Engineer: The target is a DUF1488 family protein from Hyphomicrobiales, possibly a single domain of it.

Target sequence: MATNPPSDETAAPRFVDCWVSREWRFTLGLDRRTGGRFLSTPVSGAMSAAEFEAYFAISAEEYDRFRADPAAAGPLLELCRLGRADDRRIPENVT

Starting nanobody, numbered sequentially: QVQLAESGGGLVQPGGSLRLSCSASGGISKLYAMGWYRQAPGKQRELVASILLSSSGITNYADSVKGRFTISRDNVEKRVYLEMNNLKPEDTAVYYCNALSDTAEYWGQGTQVTVSS

This is the structural model for those sequences.
């Protein structure tokens, strides 16, 4: 209903995909909960053979740079995939 | 259980400044982010600013406040600040502190900011 857009926005996904790099295997988007930008990419857990999509906070400047030049995300992607980007990891259990 | 306490609200003239503070207390696991929302009468609650509490320290702002408001944090204490400069009547609202952990979201009770001659 018009007076409660947060209900409609609450039904919408928290992470909104905006752009995908197939070559570098990452997605850029918006985290609606904080207003921040994210980079997501498949990663492996310590106890899992299968990959899962994990989300990492990036700045607006990083978002624009990676959007314009996906190769620039390479160093961050390496950290993400090595489990060495926990300072950016976005918790996913909060809806 | 985390409790958030806001302070620093009040009445101020257009062009003036205020500094809001928010502290977190209770049995707190690591908080991921803190920030400020505001709600004016008859309007939807909107994000004003957020800051990540990790070493990245990434901040985000609503377009309407960019260049006028600054969010910051105290690295030692569980506290964030919102410095509001060049305040305008349209900034009048109840301002709510918000915090996110790995598992939950927390809200303060709100503090009134009124910008009026």
């Amino acid at each position: 209903m018009a007076t409660n857009p947060p209900s409609d926005e609450t039904a919408a996904p928290r992470f909104v995909d905006c752009w995908v790099s197939r070559e570098w295997r990452f997605t850029l988007g918006l985290d609606r909960r904080t207003g921040g930008r994210f980079l997501s990419t498949p990663v492996s857990g310590a106890m899992s053979a299968a990959e899962f999509e994990a989300y990492f906070a990036i700045s607006a400047e990083e978002y624009d740079r990676f959007r314009a030049d996906p190769a620039a995300a390479g160093p961050l992607l390496e950290l993400c995939r090595l489990g060495r980007a926990d300072d950016r990891r976005i918790p996913e259990n909060v809806t | 259980q985390v409790q958030l306490a806001e302070s620093g609200g009040g009445l101020v003239q257009p062009g003036g400044s205020l500094r809001l503070s928010c502290s977190a207390s209770g049995g707190i696991s690591k908080l991921y982010a803190m920030g400020w929302y505001r709600q004016a009468p008859g309007k939807q609650r909107e994000l004003v600013a957020s800051i990540l509490l990790s070493s990245s320290g990434i901040t985000n702002y609503a377009d309407s406040v960019k260049g006028r408001f600054t969010i910051s944090r105290d690295n030692v204490e569980k506290r964030v600040y919102l410095e509001m400069n060049n305040l305008k009547p349209e900034d009048t609202a109840v301002y709510y502190c918000n915090a996110l952990s790995d598992t939950a979201e927390y809200w303060g009770q709100g503090t009134q900011v009124t910008v009026s001659s």

Analyst: All structures and binding effects discussed here are computed, not measured.

Engineer: The first variant changes the binder's I to N at position 58 and L to Y at 100. In CDR2, I58 packs against target A57, I58 and S59; in CDR3, L100 meets target R33 and V94.

Analyst: A large loss is predicted against the starting design, our reference, and no reliable pose emerges. Both substitutions put polar groups at nonpolar contacts, so either could be responsible.

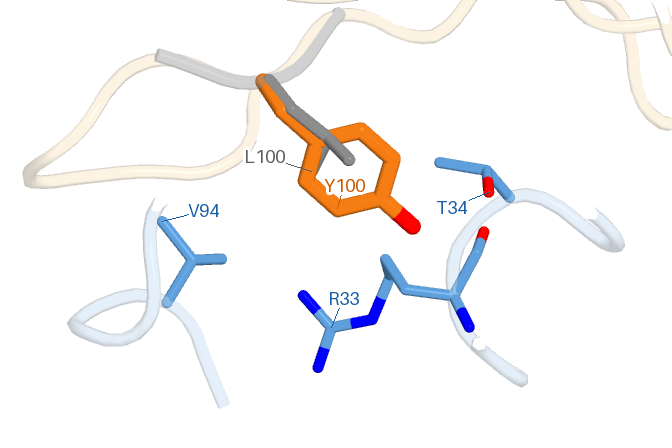
L to Y at 100 overlaid on the reference pose near target R33, T34 and V94, with the old side chain gray, the new orange and the target blue. These views use one predicted model apiece and draw its polar contacts as dashes; the text follows the consensus of the predictions, so the two can differ.

Engineer: What about Y to D at 32, in CDR1, with I to K at 58? Y32 rests on target I90 and P91.

Analyst: The pair is predicted to destabilize the complex severely, leaving its geometry uncertain. Burying charge is costly, which may matter at either site.

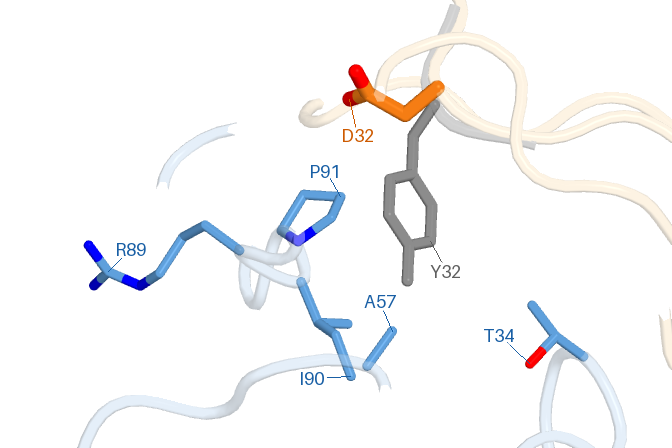
Y to D at 32, overlaid on the reference pose near target I90 and P91.

Engineer: Take S to L at 50, L to D at 100 and D to S at 102. Binder S50 lies against target T34 and hydrogen-bonds to its backbone; D102 grazes target P91, N93 and V94.

Analyst: This is expected to be a much weaker binder, with no dependable pose. Leucine cannot replace serine's hydroxyl, and aspartate offers little nonpolar packing, but the effects are inseparable.

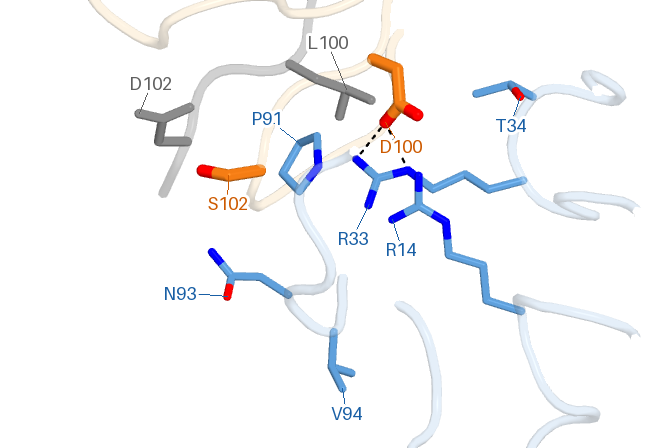
L to D at 100 and D to S at 102, with target R33, P91 and V94.

Engineer: And L to H at 100 with S to W at 101? S101 only skims target P91 and V94.

Analyst: They are predicted to diminish binding. H100 retains target R33 but loses V94, while W101 packs on P91. The binder's D102 backbone gains a hydrogen bond to R33, but its E105 loses packing and a salt bridge there. The new contacts apparently fail to compensate.

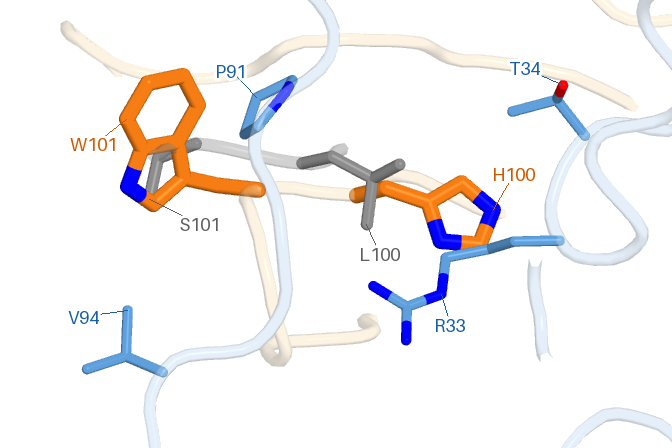
L to H at 100 and S to W at 101, with target R33, P91 and V94.

Engineer: How about A to T at binder position 33, which brushes target T34, plus L to Q at 100?

Analyst: A large predicted loss, without a trustworthy pose. Glutamine may be too polar for leucine's place, or threonine may crowd its neighbors.

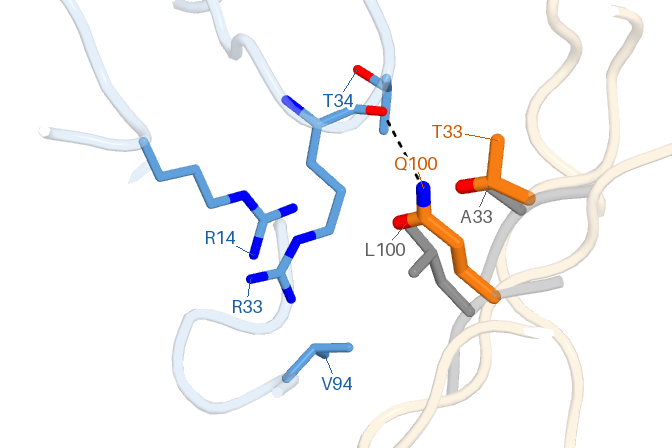
L to Q at 100 and A to T at 33, with target R33, T34 and V94.

Engineer: Next come I to L at 58, D to S at 102 and T to P at 103. T103 has only slight contact with target V94.

Analyst: The set is predicted to be harmless but no improvement, so the reference stays. L58 keeps isoleucine's partners, as suits a similar side chain. S102 packs on target P91 and hydrogen-bonds to the N93 backbone, while P103 hardly engages. Binder Y32 gains a hydrogen bond to target R14, perhaps offsetting E105's lost contacts with R33.

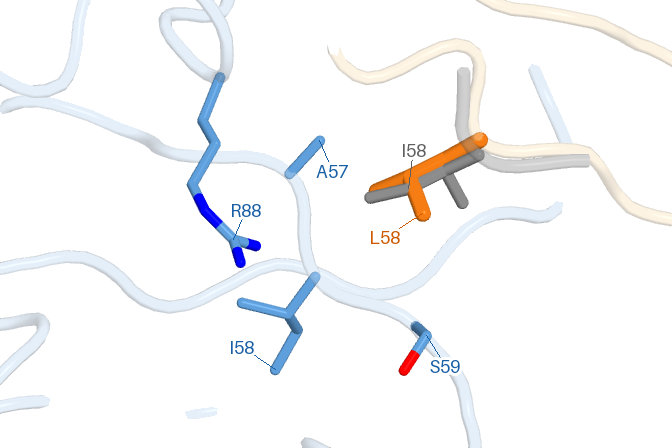
I to L at 58, beside target A57, I58 and S59.

Engineer: Suppose S becomes N at 54, and D becomes N at 102. Binder S54 packs on target D87 and hydrogen-bonds to its backbone.

Analyst: That is predicted to be harmful. N54 keeps the bond without the packing, and N102 meets target P91. The pose shifts, with binder Y32 bonding to target R14 but leaving I90. Poorer packing may explain the loss.

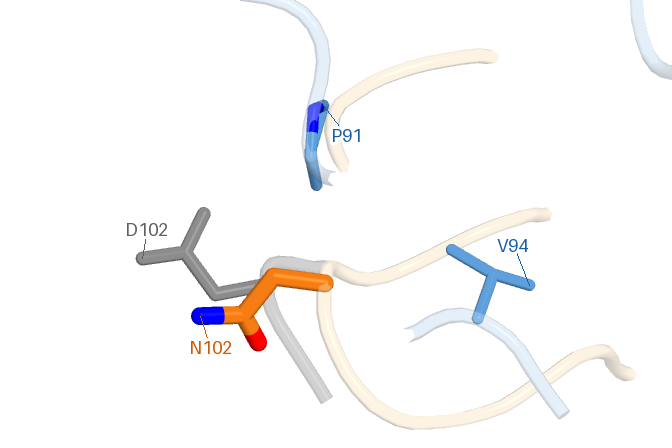
D to N at 102, near target P91 and V94.

Engineer: What of S to R at 56, I to Y at 58 and S to M at 101? S56 is just within reach of target D87.

Analyst: Predicted binding is essentially unchanged. R56 forms a salt bridge with D87 but packs against the like-charged target R88, possibly canceling the benefit. Y58 preserves the packing and hydrogen-bonds to target E62, suggesting room for a ring. M101 only grazes target V94.

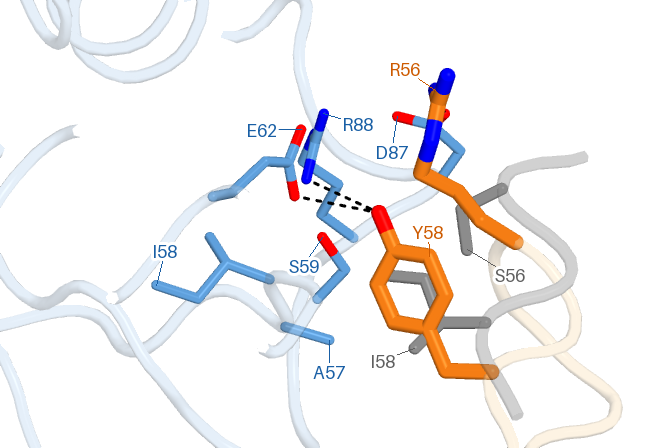
I to Y at 58 and S to R at 56, with target E62, D87 and R88.

Engineer: Now Y to H at 32 and S to I at 50, the residues against target I90 and P91 and against T34, respectively.

Analyst: Binding is predicted to diminish sharply, and the pose is unresolved. Isoleucine, like leucine earlier, adds bulk and removes the hydroxyl that bonds to T34. That makes position 50 a suspect, though it is not isolated.

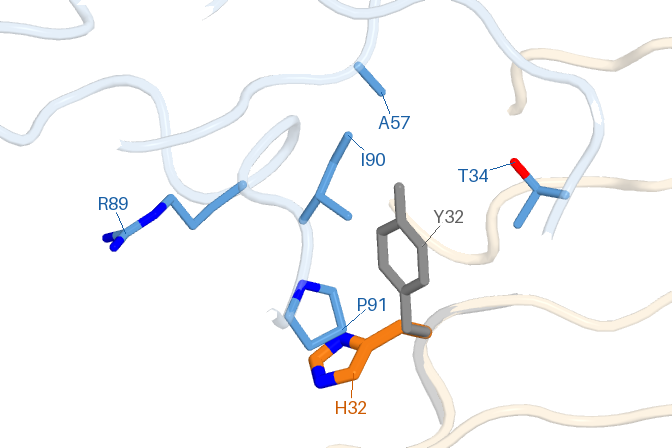
Y to H at 32, overlaid on the reference pose near target I90 and P91.

Engineer: Consider S to P at 56, L to F at 100 and E to Y at 105. Binder E105 packs and forms a salt bridge with target R33.

Analyst: The prediction is neutral. F100 spreads across target R14, R33, T34, P91 and V94, which may make up for Y105 packing on R33 without the salt bridge. P56 makes no lasting contact.

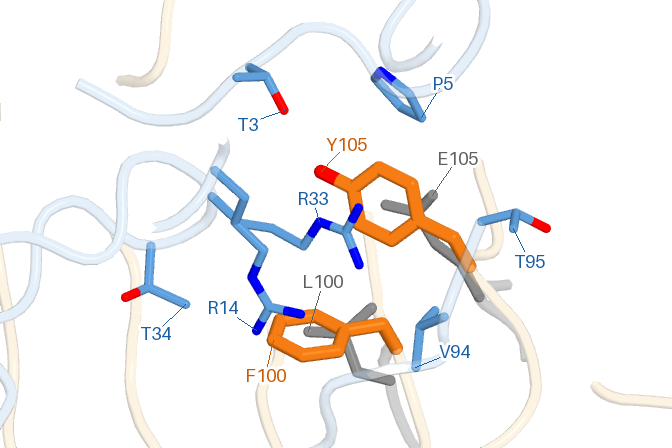
L to F at 100 and E to Y at 105, with target R14, R33 and V94.

Engineer: What happens with S to K at 56, near target D87, and I to L at 58, on target residues 57 to 59?

Analyst: A predicted gain, and this becomes the reference. The contacts do not explain it: K56 sits near the positive target R88, and L58 loses target A57. Binder S54 also loses its bond to D87, and L100 its packing on R33.

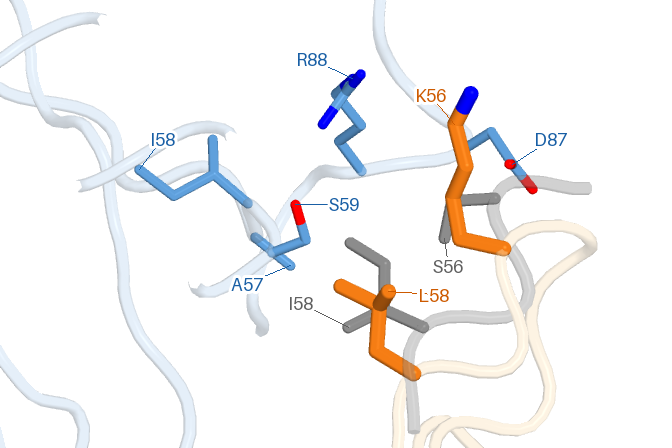
I to L at 58 and S to K at 56, with target S59, D87 and R88.

Engineer: On that reference, take Y to H at 32, L to Y at 52 and S to A at 54. Y32 covers target I90 and P91; L52 grazes target T34 and A57, and S54 now merely brushes D87.

Analyst: These are predicted to boost binding, and all are carried forward. Y52 hydrogen-bonds to target D31 and T34 and packs on T34, A57 and I90, plausibly filling space that leucine left open. H32 bonds to target R14 and keeps P91, while A54 packs on D87. Binder K56 gains a backbone bond with D87, though E105 loses its salt bridge. No substitution earns sole credit, but H32 is tolerable here, strengthening the suspicion about isoleucine at 50.

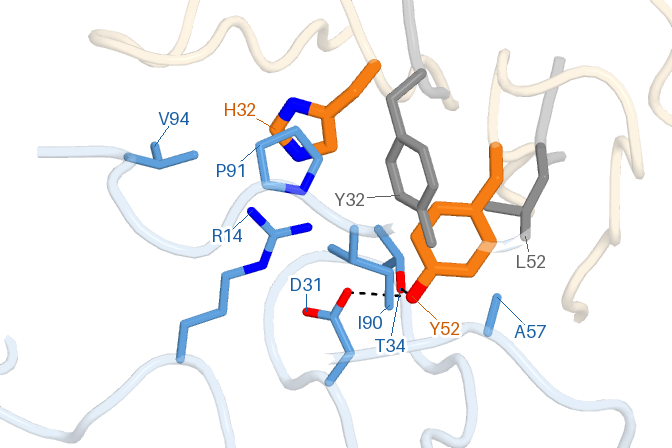
Y to H at 32 and L to Y at 52, with target R14, D31, T34 and I90.

Engineer: Then Y to H at that position 52, L to R at 58 and T to G at 103? L58 now rests on target A57 and I58, and T103 makes a backbone hydrogen bond with target T95.

Analyst: A far weaker binder is expected, with no credible pose. Histidine lacks tyrosine's reach, arginine brings charge to a nonpolar contact, and glycine can loosen a loop. Any might contribute.

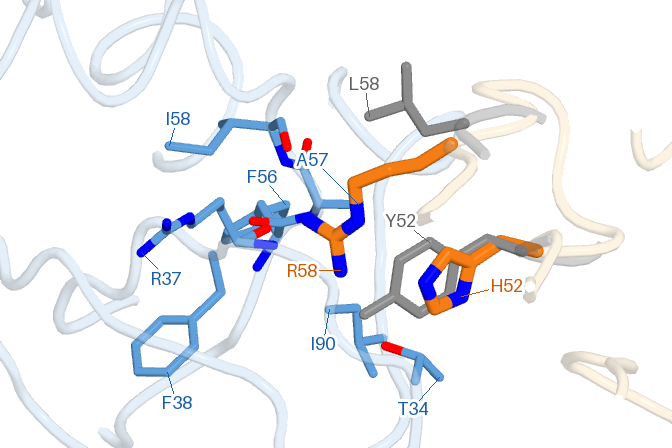
Y to H at 52 and L to R at 58, overlaid on the reference pose near target T34, A57 and I58.

Engineer: Another has K to Y at 56, A to H at 104 and E to Q at 105. K56 packs on target D87 and R88 and bonds backbone to backbone with D87. A104 skims target V94 and T95, and E105 skims R33.

Analyst: The predicted loss is large. Y56 hydrogen-bonds to target E62 and R88 but gives up D87, while H104 and Q105 remain peripheral. Binder H32 loses its bond to target R14, and binder R45 its packing on target P5. The new bonds may come at the expense of the wider fit.

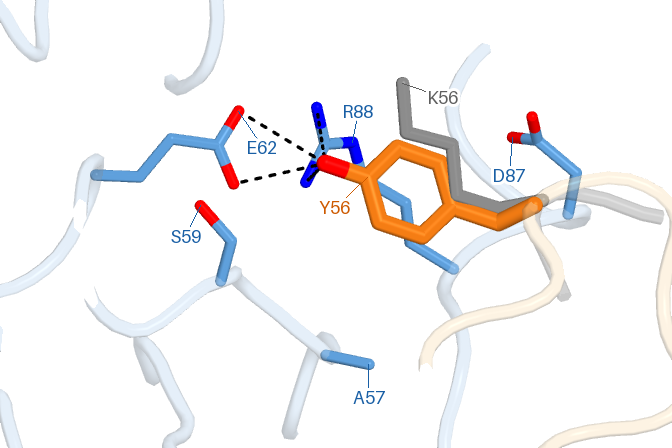
K to Y at 56, with target E62, D87 and R88.

Engineer: How does K back to S at 56 fare, with A to V at 104?

Analyst: It is predicted to destabilize the complex. S56 hydrogen-bonds to the target D87 backbone but lacks lysine's packing on D87 and R88. V104 finds no stable partner, and binder D102 leaves target P91. Lysine's long chain may be useful despite its charge, although valine could share the blame.

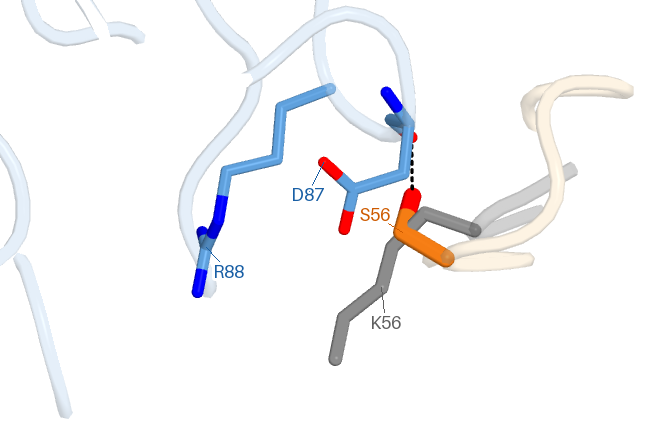
K to S at 56, beside target D87 and R88.

Engineer: And L back to I at 58, with D to I at 102? L58 lies on target A57 and I58, while D102 packs on P91 and makes a backbone bond with V94.

Analyst: The pair is predicted to be helpful and becomes the reference. Position 58 keeps its partners, and I102 packs on target P91 and N93 without the V94 bond. Binder A54 gains contact with target R88, and N60 bonds to the target G35 backbone. A nonpolar chain may suit the proline ring better than a carboxylate, but neither substitution is isolated.

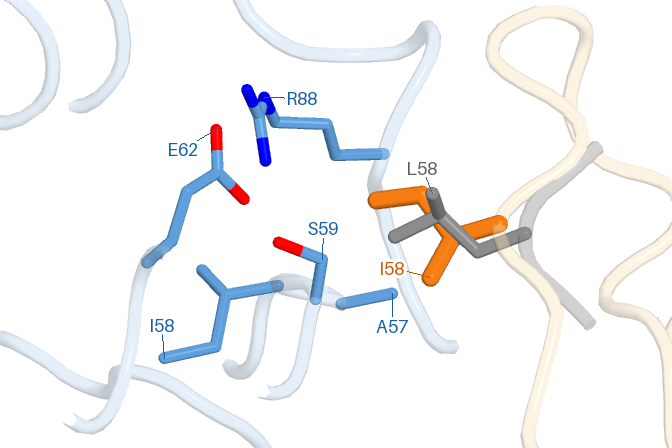
L to I at 58, beside target A57 and I58.

Engineer: What about S to A at 50, Y to K at 52 and S to E at 55? S50 and Y52 both bond to target T34, and S55 grazes D87.

Analyst: They are predicted to be very harmful, and no convincing pose forms. The hydroxyls at 50 and 52 disappear along with the ring, and glutamate may repel D87.

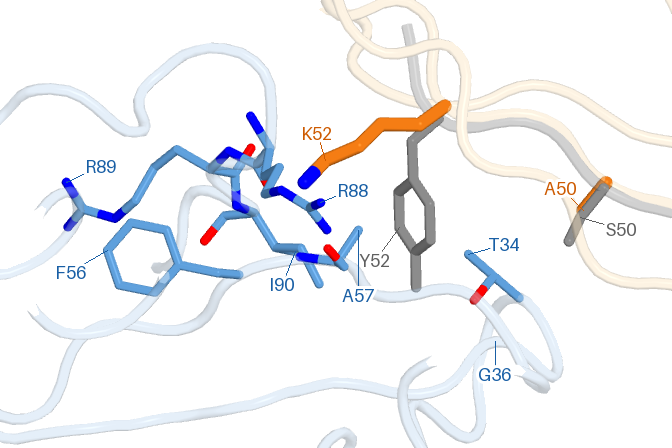
Y to K at 52 and S to A at 50, overlaid on the reference pose near target T34, A57 and I90.

Engineer: Which design is best overall?

Analyst: The current reference, with H32, Y52, A54, K56 and I102 in place of the starting residues. It is expected to be a much stronger binder than the start, and its modelled interface is confident.

Final sequence: QVQLAESGGGLVQPGGSLRLSCSASGGISKLHAMGWYRQAPGKQRELVASIYLASKGITNYADSVKGRFTISRDNVEKRVYLEMNNLKPEDTAVYYCNALSITAEYWGQGTQVTVSS

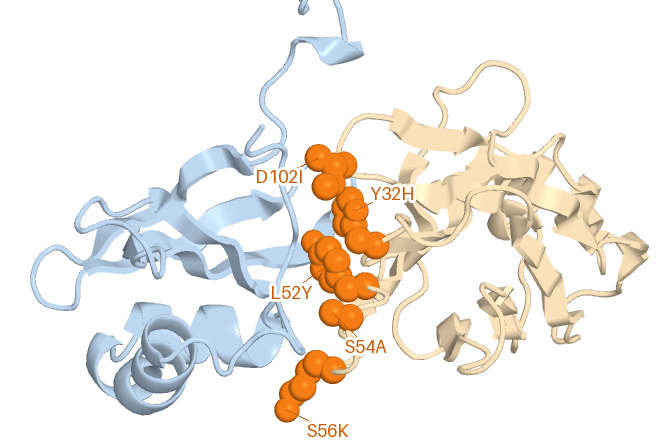
The final complex, target pale blue and binder pale orange, with side chains that differ from the start as orange spheres.

Engineer: What does this target want from a binder?

Analyst: The predictions favor close packing and hydrogen bonds around target residues 31 to 36. Binder S50 supplies a small hydroxyl and Y52 a hydroxyl-bearing ring, supported by framework Y37, L47 and N60. They also favor histidine at 32 for target R14 and P91, little bulk at 54 and lysine at 56 beside D87 and R88, and nonpolar packing at 58, 100 and 102.

They disfavor replacing S50 or Y52, putting charged or small polar residues at 58, and introducing polar groups at 100. Since substitutions always come in combination, these preferences remain inferences.